The binder covers a largely helical surface of a cadmium resistance regulatory protein from Bacillota, where a patch rich in lysine lies beside a short loop and several nonpolar side chains.

Target: MDVLDKADITCDQTLVETDKVIKVSDFLDKPNIKKYFYALSKISDEKKLKIVFSLIAQESLCVCDIAYILDCSIATASHHLRKLYDENILGREKRGKMAYYFIKDDDLKELFAQLNK

Starting antibody Fv: VH: QVQLQESGAELMKPGASVKLSCKTSGYTFTDYTIEWLKQRPGHGLEWVGEIYPLVNATKYNEKFKGRATFTADTSSNMAYMQLSSLTTEDSAIYYCARNIGPYIDGMAYWGQGTSVTVSS VL: DIVMTQSPSSLSVSAGEKVTLSCKSSQSLSDDDGDDSFLAWYQQKPGQAPKLLIYGASTRASGVPDRFTGSGSGTDFTLTISSVQAEDLAVYYCQNDYEFPFTFGAGTKLELK

Modelled complex:
């Protein structure tokens, strides 16, 4: 907030409550809050939500597992998984012939695990 | 070149069972699902279900509940559909089809169709 | 099950005309940002198996002429034929491939005057 301090803010004619604005800005700047905003903005689709919640229940799942859970084709399941992987929500690793997906970030795992309580 | 060759026309009585075949060539059989479809004159296309030969996994349209059975023989690259308890409503052309890619839907390759006629 | 509704049921046009075929789904076939849609279009000529024209709502399959254009997202999709030719006489089907069961519209029959 040094920018606000250095700006010559003569805002007595506005009704801006600077103390509240700074507190909210500081809260939104917390690394874990930024991470939650990003992750939640990327999983609003029902299929993506089901994938994330499935990976809370089981630490890792393959494309075939996800296709059965979503009741969709392997192609559709793979599309959603790749999208979540490209957005850094999921990681993946190869186990034998199959790729397994998991929630990439421990802070996100902890956030979503609270929903299981 | 990808080819799907279906078995010949079938004349059946009500209550019987029929087994249709789909011989595949020109690709790795176990990498792709085989879709099965039904087409009655005037009723359009209806998905019967699919089989994934790599793991022998099947999905069926509920409309064919318990009457359709898919199998695959990976040694001969053959997919099969058995339909039991036939009625005249099962008279149709049946297709096997394969999608564009293992992770891309869109039925790009079709068999020529097998005509099944069920009459008393 | 996702219900696919096509309109019109039949259409009679002259060669060279532009036609637009409608397909509507009972629920969205698109992901949340609308970038990808799980819809295919097929052409079926008399006595033949269906032929894939469009997948992913807008991607032409191999060998499909440029006059065929797929568009739309969510629940509303269109197939446009910019200049109808004699060989385009067929029934056109749209298909949901978003979730099982795969479902098809009843078809639009295209006839030439």
């Amino acid at each position: 907030m040094d920018v606000l301090d250095k700006a010559d803010i003569t805002c007595d004619q506005t009704l801006v409550e600077t103390d509240k604005v700074i507190k909210v800005s500081d809260f939104l700047d917390k690394p874990n809050i930024k991470k939650y905003f990003y992750a939640l903005s990327k999983i609003s689709d029902e299929k993506k939500l089901k994938i994330v919640f499935s990976l809370i229940a089981q630490e890792s799942l393959c494309v075939c597992d996800i296709a059965y859970i979503l009741d969709c084709s392997i192609a559709t399941a793979s599309h959603h998984l790749r999208k979540l992987y490209d957005e850094n929500i999921l990681g993946r690793e190869k186990r034998g012939k199959m790729a397994y997906y998991f929630i990439k970030d421990d802070d996100l795992k902890e956030l979503f695990a609270q929903l299981n309580k | 070149q990808v080819q799907l060759q279906e078995s010949g026309a079938e004349l059946m009585k009500p209550g019987a069972s029929v087994k249709l075949s789909c011989k595949t060539s020109g690709y790795t059989f176990t990498d792709y699902t085989i879709e099965w479809l039904k087409q009655r004159p005037g009723h359009g296309l209806e998905w019967v279900g699919e089989i994934y030969p790599l793991v022998n996994a099947t999905k069926y349209n509920e409309k064919f509940k318990g009457r359709a059975t898919f199998t695959a023989d990976t040694s001969s690259n053959m997919a099969y559909m058995q339909l039991s308890s036939l009625t005249t409503e099962d008279s149709a052309i049946y297709y096997c089809a394969r999608n564009i890619g293992p992770y891309i839907d869109g039925m790009a390759y079709w068999g020529q169709g097998t005509s099944v006629t069920v009459s008393s | 099950d996702i219900v696919m509704t096509q309109s019109p049921s039949s259409l009679s046009v002259s060669a060279g005309e532009k036609v637009t075929l409608s397909c509507k789904s009972s629920q969205s076939l698109s992901d949340d940002d609308g970038d990808d849609s799980f819809l295919a279009w097929y052409q079926q000529k008399p006595g033949q198996a269906p032929k894939l024209l469009i997948y992913g709502a807008s991607t032409r399959a191999s060998g499909v002429p440029d006059r065929f254009t797929g568009s739309g997202s969510g629940t509303d999709f269109t197939l446009t034929i910019s200049s109808v030719q004699a060989e385009d006489l067929a029934v056109y089907y749209c298909q949901n491939d978003y979730e099982f069961p795969f479902t098809f519209g009843a078809g639009t029959k295209l006839e030439l005057k």

Binder residues carry H: or L: for the heavy or light chain, and target residues have no prefix; numbering is sequential along each chain. Initially, CDR-L1 faces K48, H79 and K83, CDR-L3 follows the loop from D71 to S73, and the heavy chain meets Y68, I74 and S78. All structures and binding effects here are computed, not measured. Each mutant is compared with its parent, the best design so far.

## Mutant 1

In L:D32K/L:D35Q/L:F102K, the first change removes an aspartate that hydrogen-bonds to S44 and pairs with K48, but lies against the negative D45. L:D35 only grazes K83, and L:F102 rests on S73.

Predicted affinity increases, and this mutant becomes the parent. L:K32 contacts S44 and makes a backbone hydrogen bond to D45, while L:D31 takes over the K48 salt bridge. Relief of charge repulsion probably contributes, although no change is tested alone.

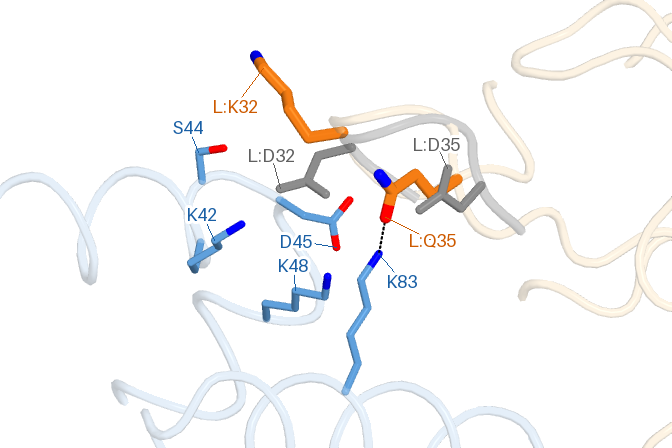
L:D32K/L:D35Q near S44, D45, K48 and K83, with old side chains gray, new ones orange and target residues blue. Each close-up shows one of several predicted models, with close polar atoms joined by dashes; the text follows the consensus of the predictions, so the two can differ.

## Mutant 2

H:I104R/L:F38T replaces a CDR-H3 isoleucine that brushes A75 and a CDR-L1 ring seated against T76, H79 and H80.

Predicted affinity decreases sharply, and the parent stays. No reliable pose emerges, so the loss of aromatic packing is only a possible cause.

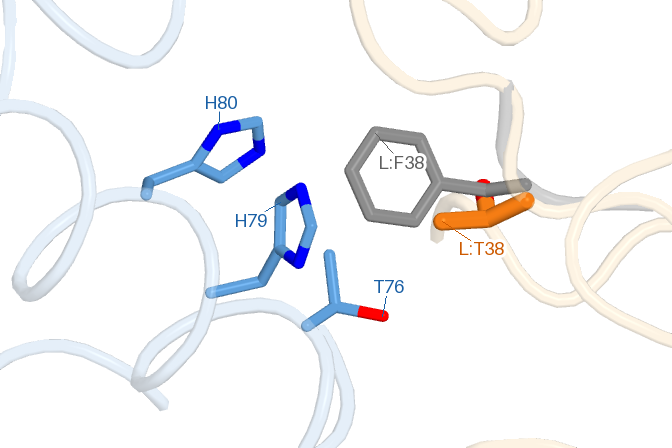
L:F38T overlaid on the parent's pose, beside T76, H79 and H80.

## Mutant 3

H:K59M/L:F100L alters a CDR-H2 lysine paired with D71 and a CDR-L3 phenylalanine that lies along D71, C72 and S73, hydrogen-bonded backbone to backbone with D71.

The pair is predicted to strengthen binding and is kept. Methionine settles against A67 and Y68, and leucine preserves the loop contacts. H:T33 now reaches I74, while H:E50 meets S73 and bonds to the I74 backbone. A better heavy-chain fit may outweigh the lost salt bridges to D71 and K48.

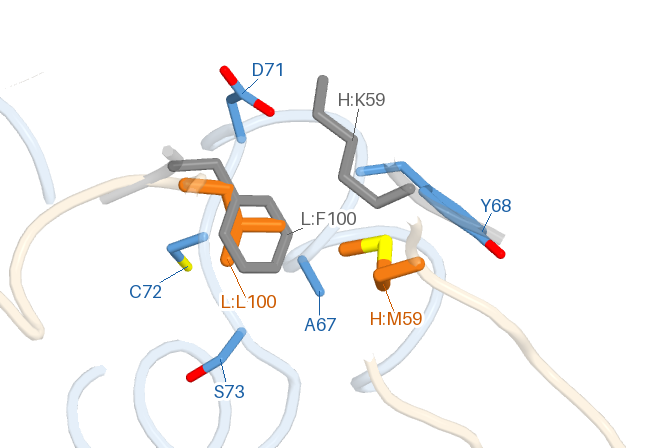
H:K59M/L:F100L with A67, Y68, D71, C72 and S73.

## Mutant 4

Before H:L54A/L:G34D/L:E99Q, the CDR-H2 leucine touches K97, the CDR-L1 glycine has no steady partner, and the CDR-L3 glutamate pairs with K47.

The changes are predicted to weaken binding greatly and are dropped. L:D34 pairs with K83 in place of L:D31, but alanine scarcely reaches K97 and glutamine loses the K47 salt bridge. Exchanging partners at K83 probably cannot repay those losses.

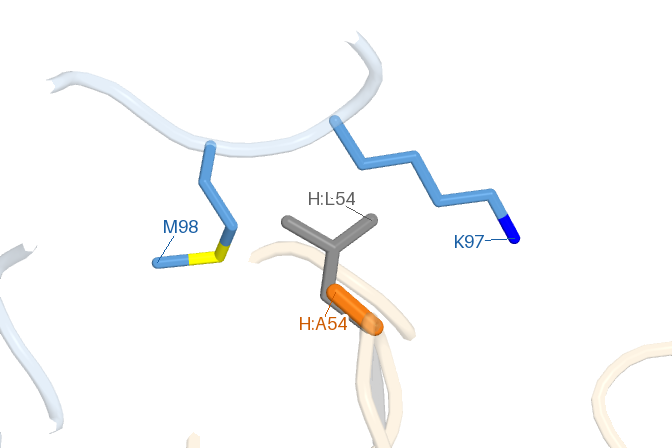
H:L54A beside K97 and M98.

## Mutant 5

H:T33A/H:T58L/L:D97I shortens the CDR-H1 threonine on I74. The other two residues hydrogen-bond through their backbones, H:T58 to Y68 and L:D97 to T76.

Predicted affinity decreases, leaving the parent in place. Both backbone bonds survive, but alanine loses I74 and H:Y52 leaves M98. Reduced packing is a plausible explanation.

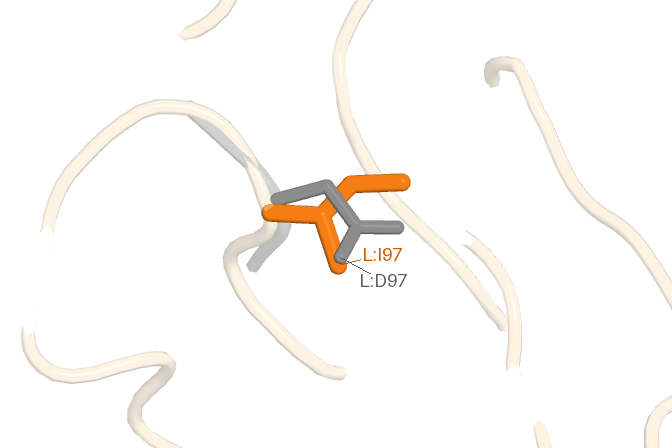
L:D97I, with no target residue near enough to draw.

## Mutant 6

H:M59I/L:Y98K exchanges the methionine on A67 and Y68 and the CDR-L3 tyrosine on K47.

A large decrease in predicted affinity rules this mutant out, and its binding geometry is uncertain. Branched isoleucine may fit poorly where flexible methionine lies, or K47 may repel the new lysine.

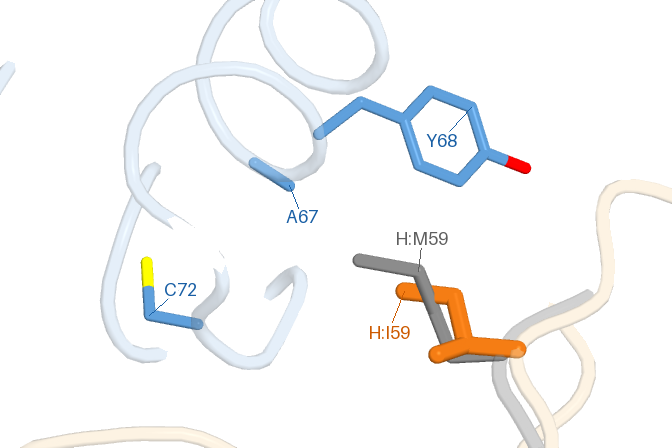
H:M59I superimposed on the parent's pose, near A67, Y68 and C72.

## Mutant 7

H:A57Q/H:Y103L/L:L100F replaces an alanine just within reach of C64, a tyrosine against S78 and R82, and the leucine along the D71 loop.

The combination is predicted to weaken binding and is set aside. Glutamine bonds to the C64 backbone, but H:L103 loses R82. Phenylalanine keeps the loop contacts, yet those of H:T33 and H:E50 disappear. These heavy-chain losses probably exceed the gains.

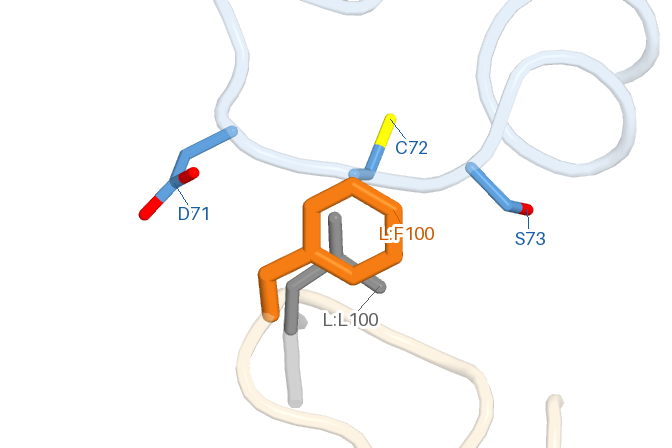
L:L100F against D71, C72 and S73.

## Mutant 8

L:K32D/L:L100F restores two starting residues, replacing the lysine on D45 and the leucine on the D71 loop.

Predicted affinity decreases steeply, so neither reversion is kept. Aspartate regains S44 and K48 but again puts negative charge beside D45. The H:T33 and H:E50 contacts vanish as in mutant 7, suggesting that the larger ring at L:100 affects how the heavy chain sits.

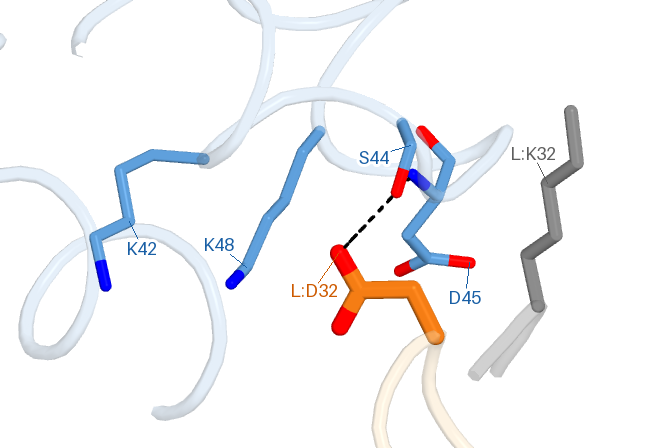
L:K32D among K42, S44, D45 and K48.

## Mutant 9

H:Y103H/L:D33S/L:D97H changes the CDR-H3 tyrosine on S78 and R82, a CDR-L1 aspartate without a stable contact, and the CDR-L3 aspartate whose backbone bonds to T76.

Predicted affinity increases, giving a new parent. Both histidines retain the old contacts and add a hydrogen bond, H:H103 to R82 and L:H97 to T76. Compact polar rings may suit this helix well enough to offset a lost salt bridge between L:D31 and K83.

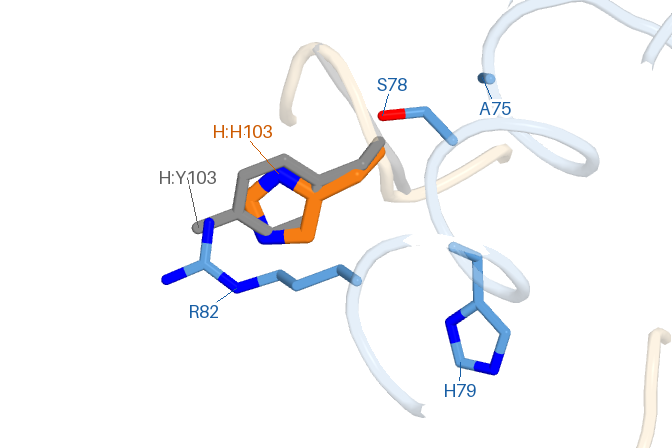
H:Y103H with A75, S78, H79 and R82.

## Mutant 10

H:T33K/H:T58E puts charges in place of two threonines, one touching I74 and the other bonded through its backbone to Y68.

This is predicted to weaken binding severely, and the parent stands. The complex cannot be placed with confidence, but a long, charged lysine seems a poor partner for nonpolar I74.

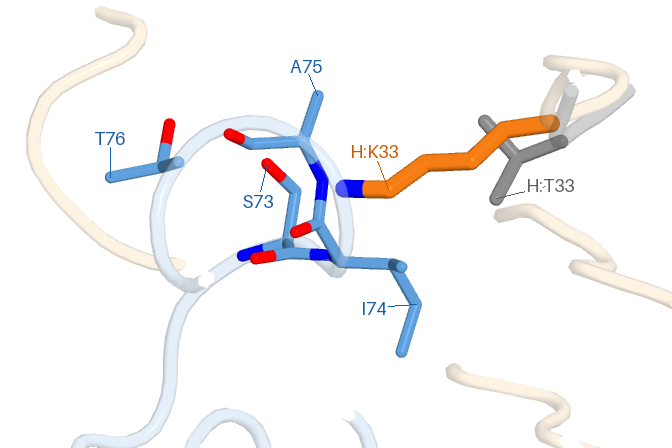
H:T33K laid onto the parent's pose, near S73, I74, A75 and T76.

## Mutant 11

L:G34D/L:K102N involves a glycine with no lasting target contact and a CDR-L3 lysine that skims S73.

The changes are predicted to strengthen binding, and both carry forward. L:D34 pairs with K48 despite the nearby D45, while asparagine remains marginal at S73. The two hydrogen bonds added in mutant 9 disappear as CDR-H3 forms others to H79 and T76. The new salt bridge may help, and mutant 4 now looks more likely to have suffered from its other changes.

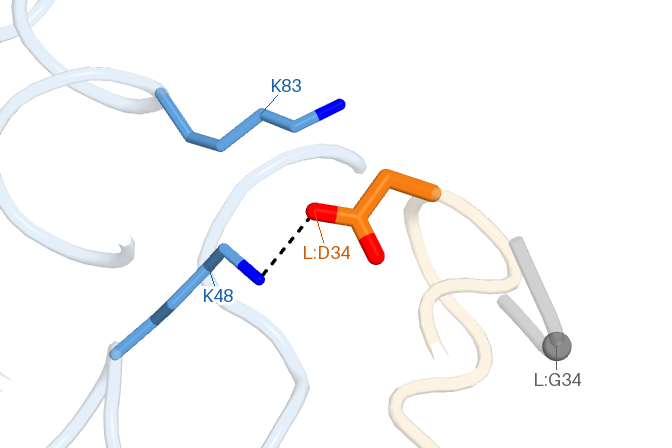
L:G34D near K48 and K83, with the old binder laid onto the new pose.

## Mutant 12

H:D105T/L:Y98L replaces a CDR-H3 aspartate hydrogen-bonded to T76 and the tyrosine resting on K47.

With an increase in predicted affinity, this mutant becomes the parent. Threonine fits against A75 and T76, leucine keeps the K47 contact, and L:D34 adds a salt bridge to K83. Threonine may be easier to bury than a carboxylate, and K47 apparently needs no aromatic partner.

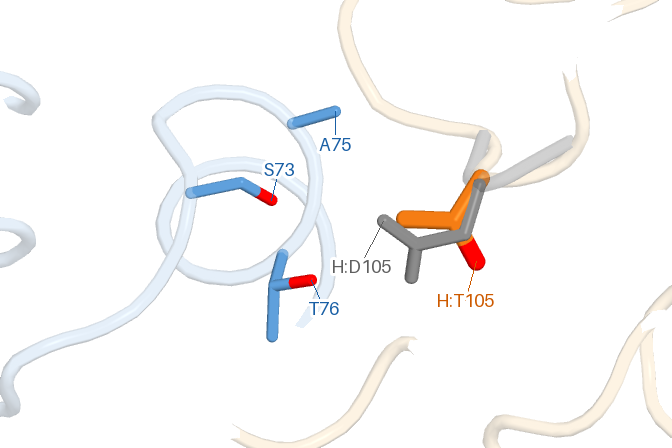
H:D105T beside S73, A75 and T76.

## Mutant 13

H:T33L/L:L100Y enlarges both the threonine on I74 and the leucine spanning D71, C72 and S73.

Predicted affinity decreases greatly, and the changes are discarded. H:L33 reaches I74 and A75, but tyrosine loses S73 and the backbone bond to D71. CDR-H2 contacts also rearrange, suggesting that extra bulk shifts the binder.

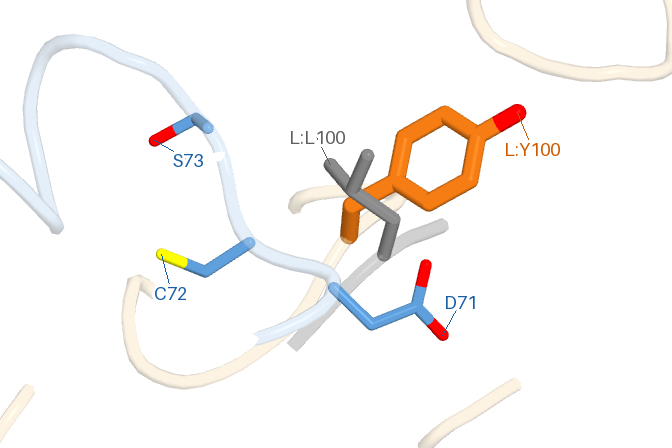
L:L100Y against D71, C72 and S73.

## Mutant 14

L:E99V/L:L100Y combines the same change on the D71 loop with removal of the glutamate paired with K47.

The mutant is predicted to weaken binding substantially and is not retained. Valine makes only glancing contacts, and L:D34 loses K83. Tyrosine holds D71, backbone bond included, but gives up C72 and S73. Lost salt bridges and poorer loop packing could both matter.

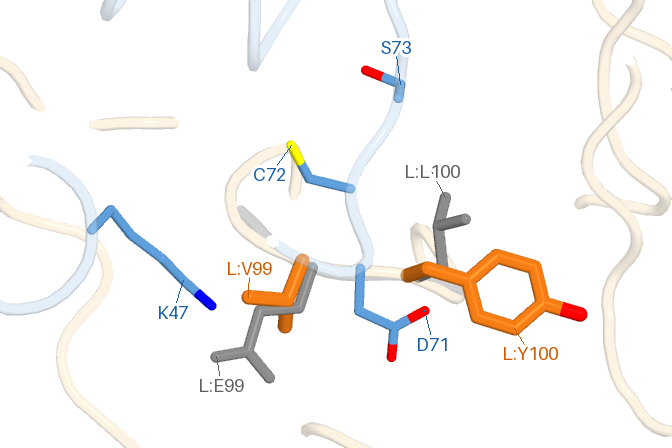
L:E99V/L:L100Y with K47, D71, C72 and S73.

## Mutant 15

L:D31K/L:S33G/L:L100N replaces an aspartate paired with K48 beside D45, a serine bonded to K48 and the K42 backbone, and the leucine on the D71 loop.

Predicted affinity decreases sharply, so the parent remains. Lysine bonds to S44, glycine has no steady contact, and L:D34 also loses K48. Asparagine adds a bond to D71 but leaves C72 and S73. Dismantling the K48 network and covering less of the loop are the likely costs.

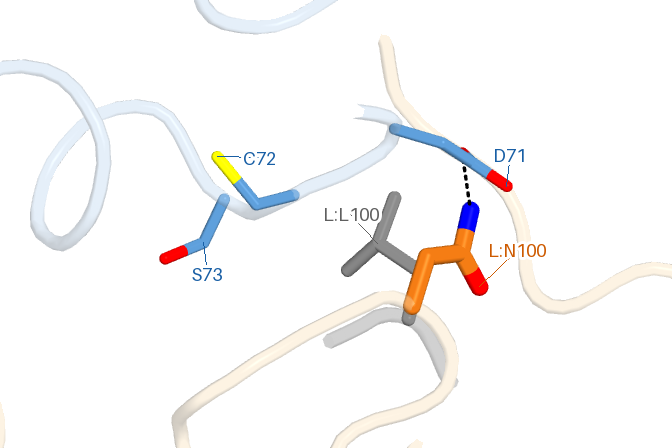
L:L100N beside D71, C72 and S73.

## What the predictions favor

The best design is mutant 12: VH: QVQLQESGAELMKPGASVKLSCKTSGYTFTDYTIEWLKQRPGHGLEWVGEIYPLVNATMYNEKFKGRATFTADTSSNMAYMQLSSLTTEDSAIYYCARNIGPHITGMAYWGQGTSVTVSS VL: DIVMTQSPSSLSVSAGEKVTLSCKSSQSLSDKSDQDSFLAWYQQKPGQAPKLLIYGASTRASGVPDRFTGSGSGTDFTLTISSVQAEDLAVYYCQNHLELPNTFGAGTKLELK

Its predicted affinity is far above that of the start. It carries H:K59M/H:Y103H/H:D105T and L:D32K/L:D33S/L:G34D/L:D35Q/L:D97H/L:Y98L/L:F100L/L:F102N.

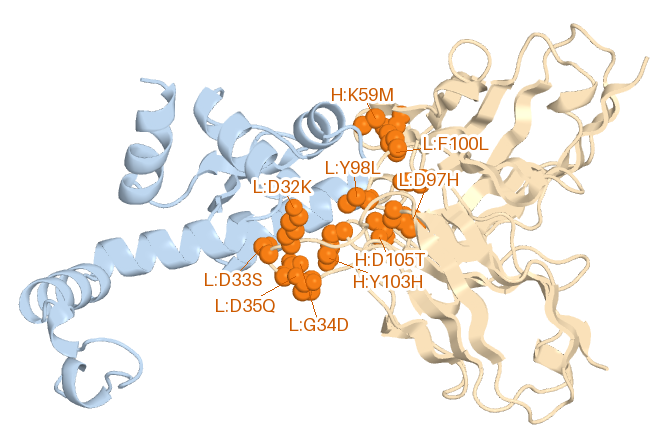
The whole final complex, with the target pale blue, the binder pale orange and side chains that differ from the start as orange spheres.

Because the changes come in groups, preferences at single positions are inferences. The predictions favor well-placed acids facing the target's lysines: L:E99 at K47, L:D31 and L:D34 at K48, and L:D34 and L:D36 at K83. At L:32, against D45, they prefer lysine to aspartate.

Elsewhere they favor closely fitted, uncharged side chains. Leucine at L:100 covers the D71 loop while keeping its backbone bond, and threonine at H:33 suits I74, with H:E50 bonding to the backbone there. Methionine at H:59 lies on A67 and Y68, and leucine at L:98 on K47. Along the helix from A75 to R82, the favored set is phenylalanine at L:38, histidines at H:103 and L:97, and threonine at H:105.

The predictions argue against aromatic rings or asparagine at L:100, against shrinking, enlarging or charging H:33, and against depriving K47 or K48 of acidic partners. An added hydrogen bond is no assurance of higher predicted affinity when packing is lost with it.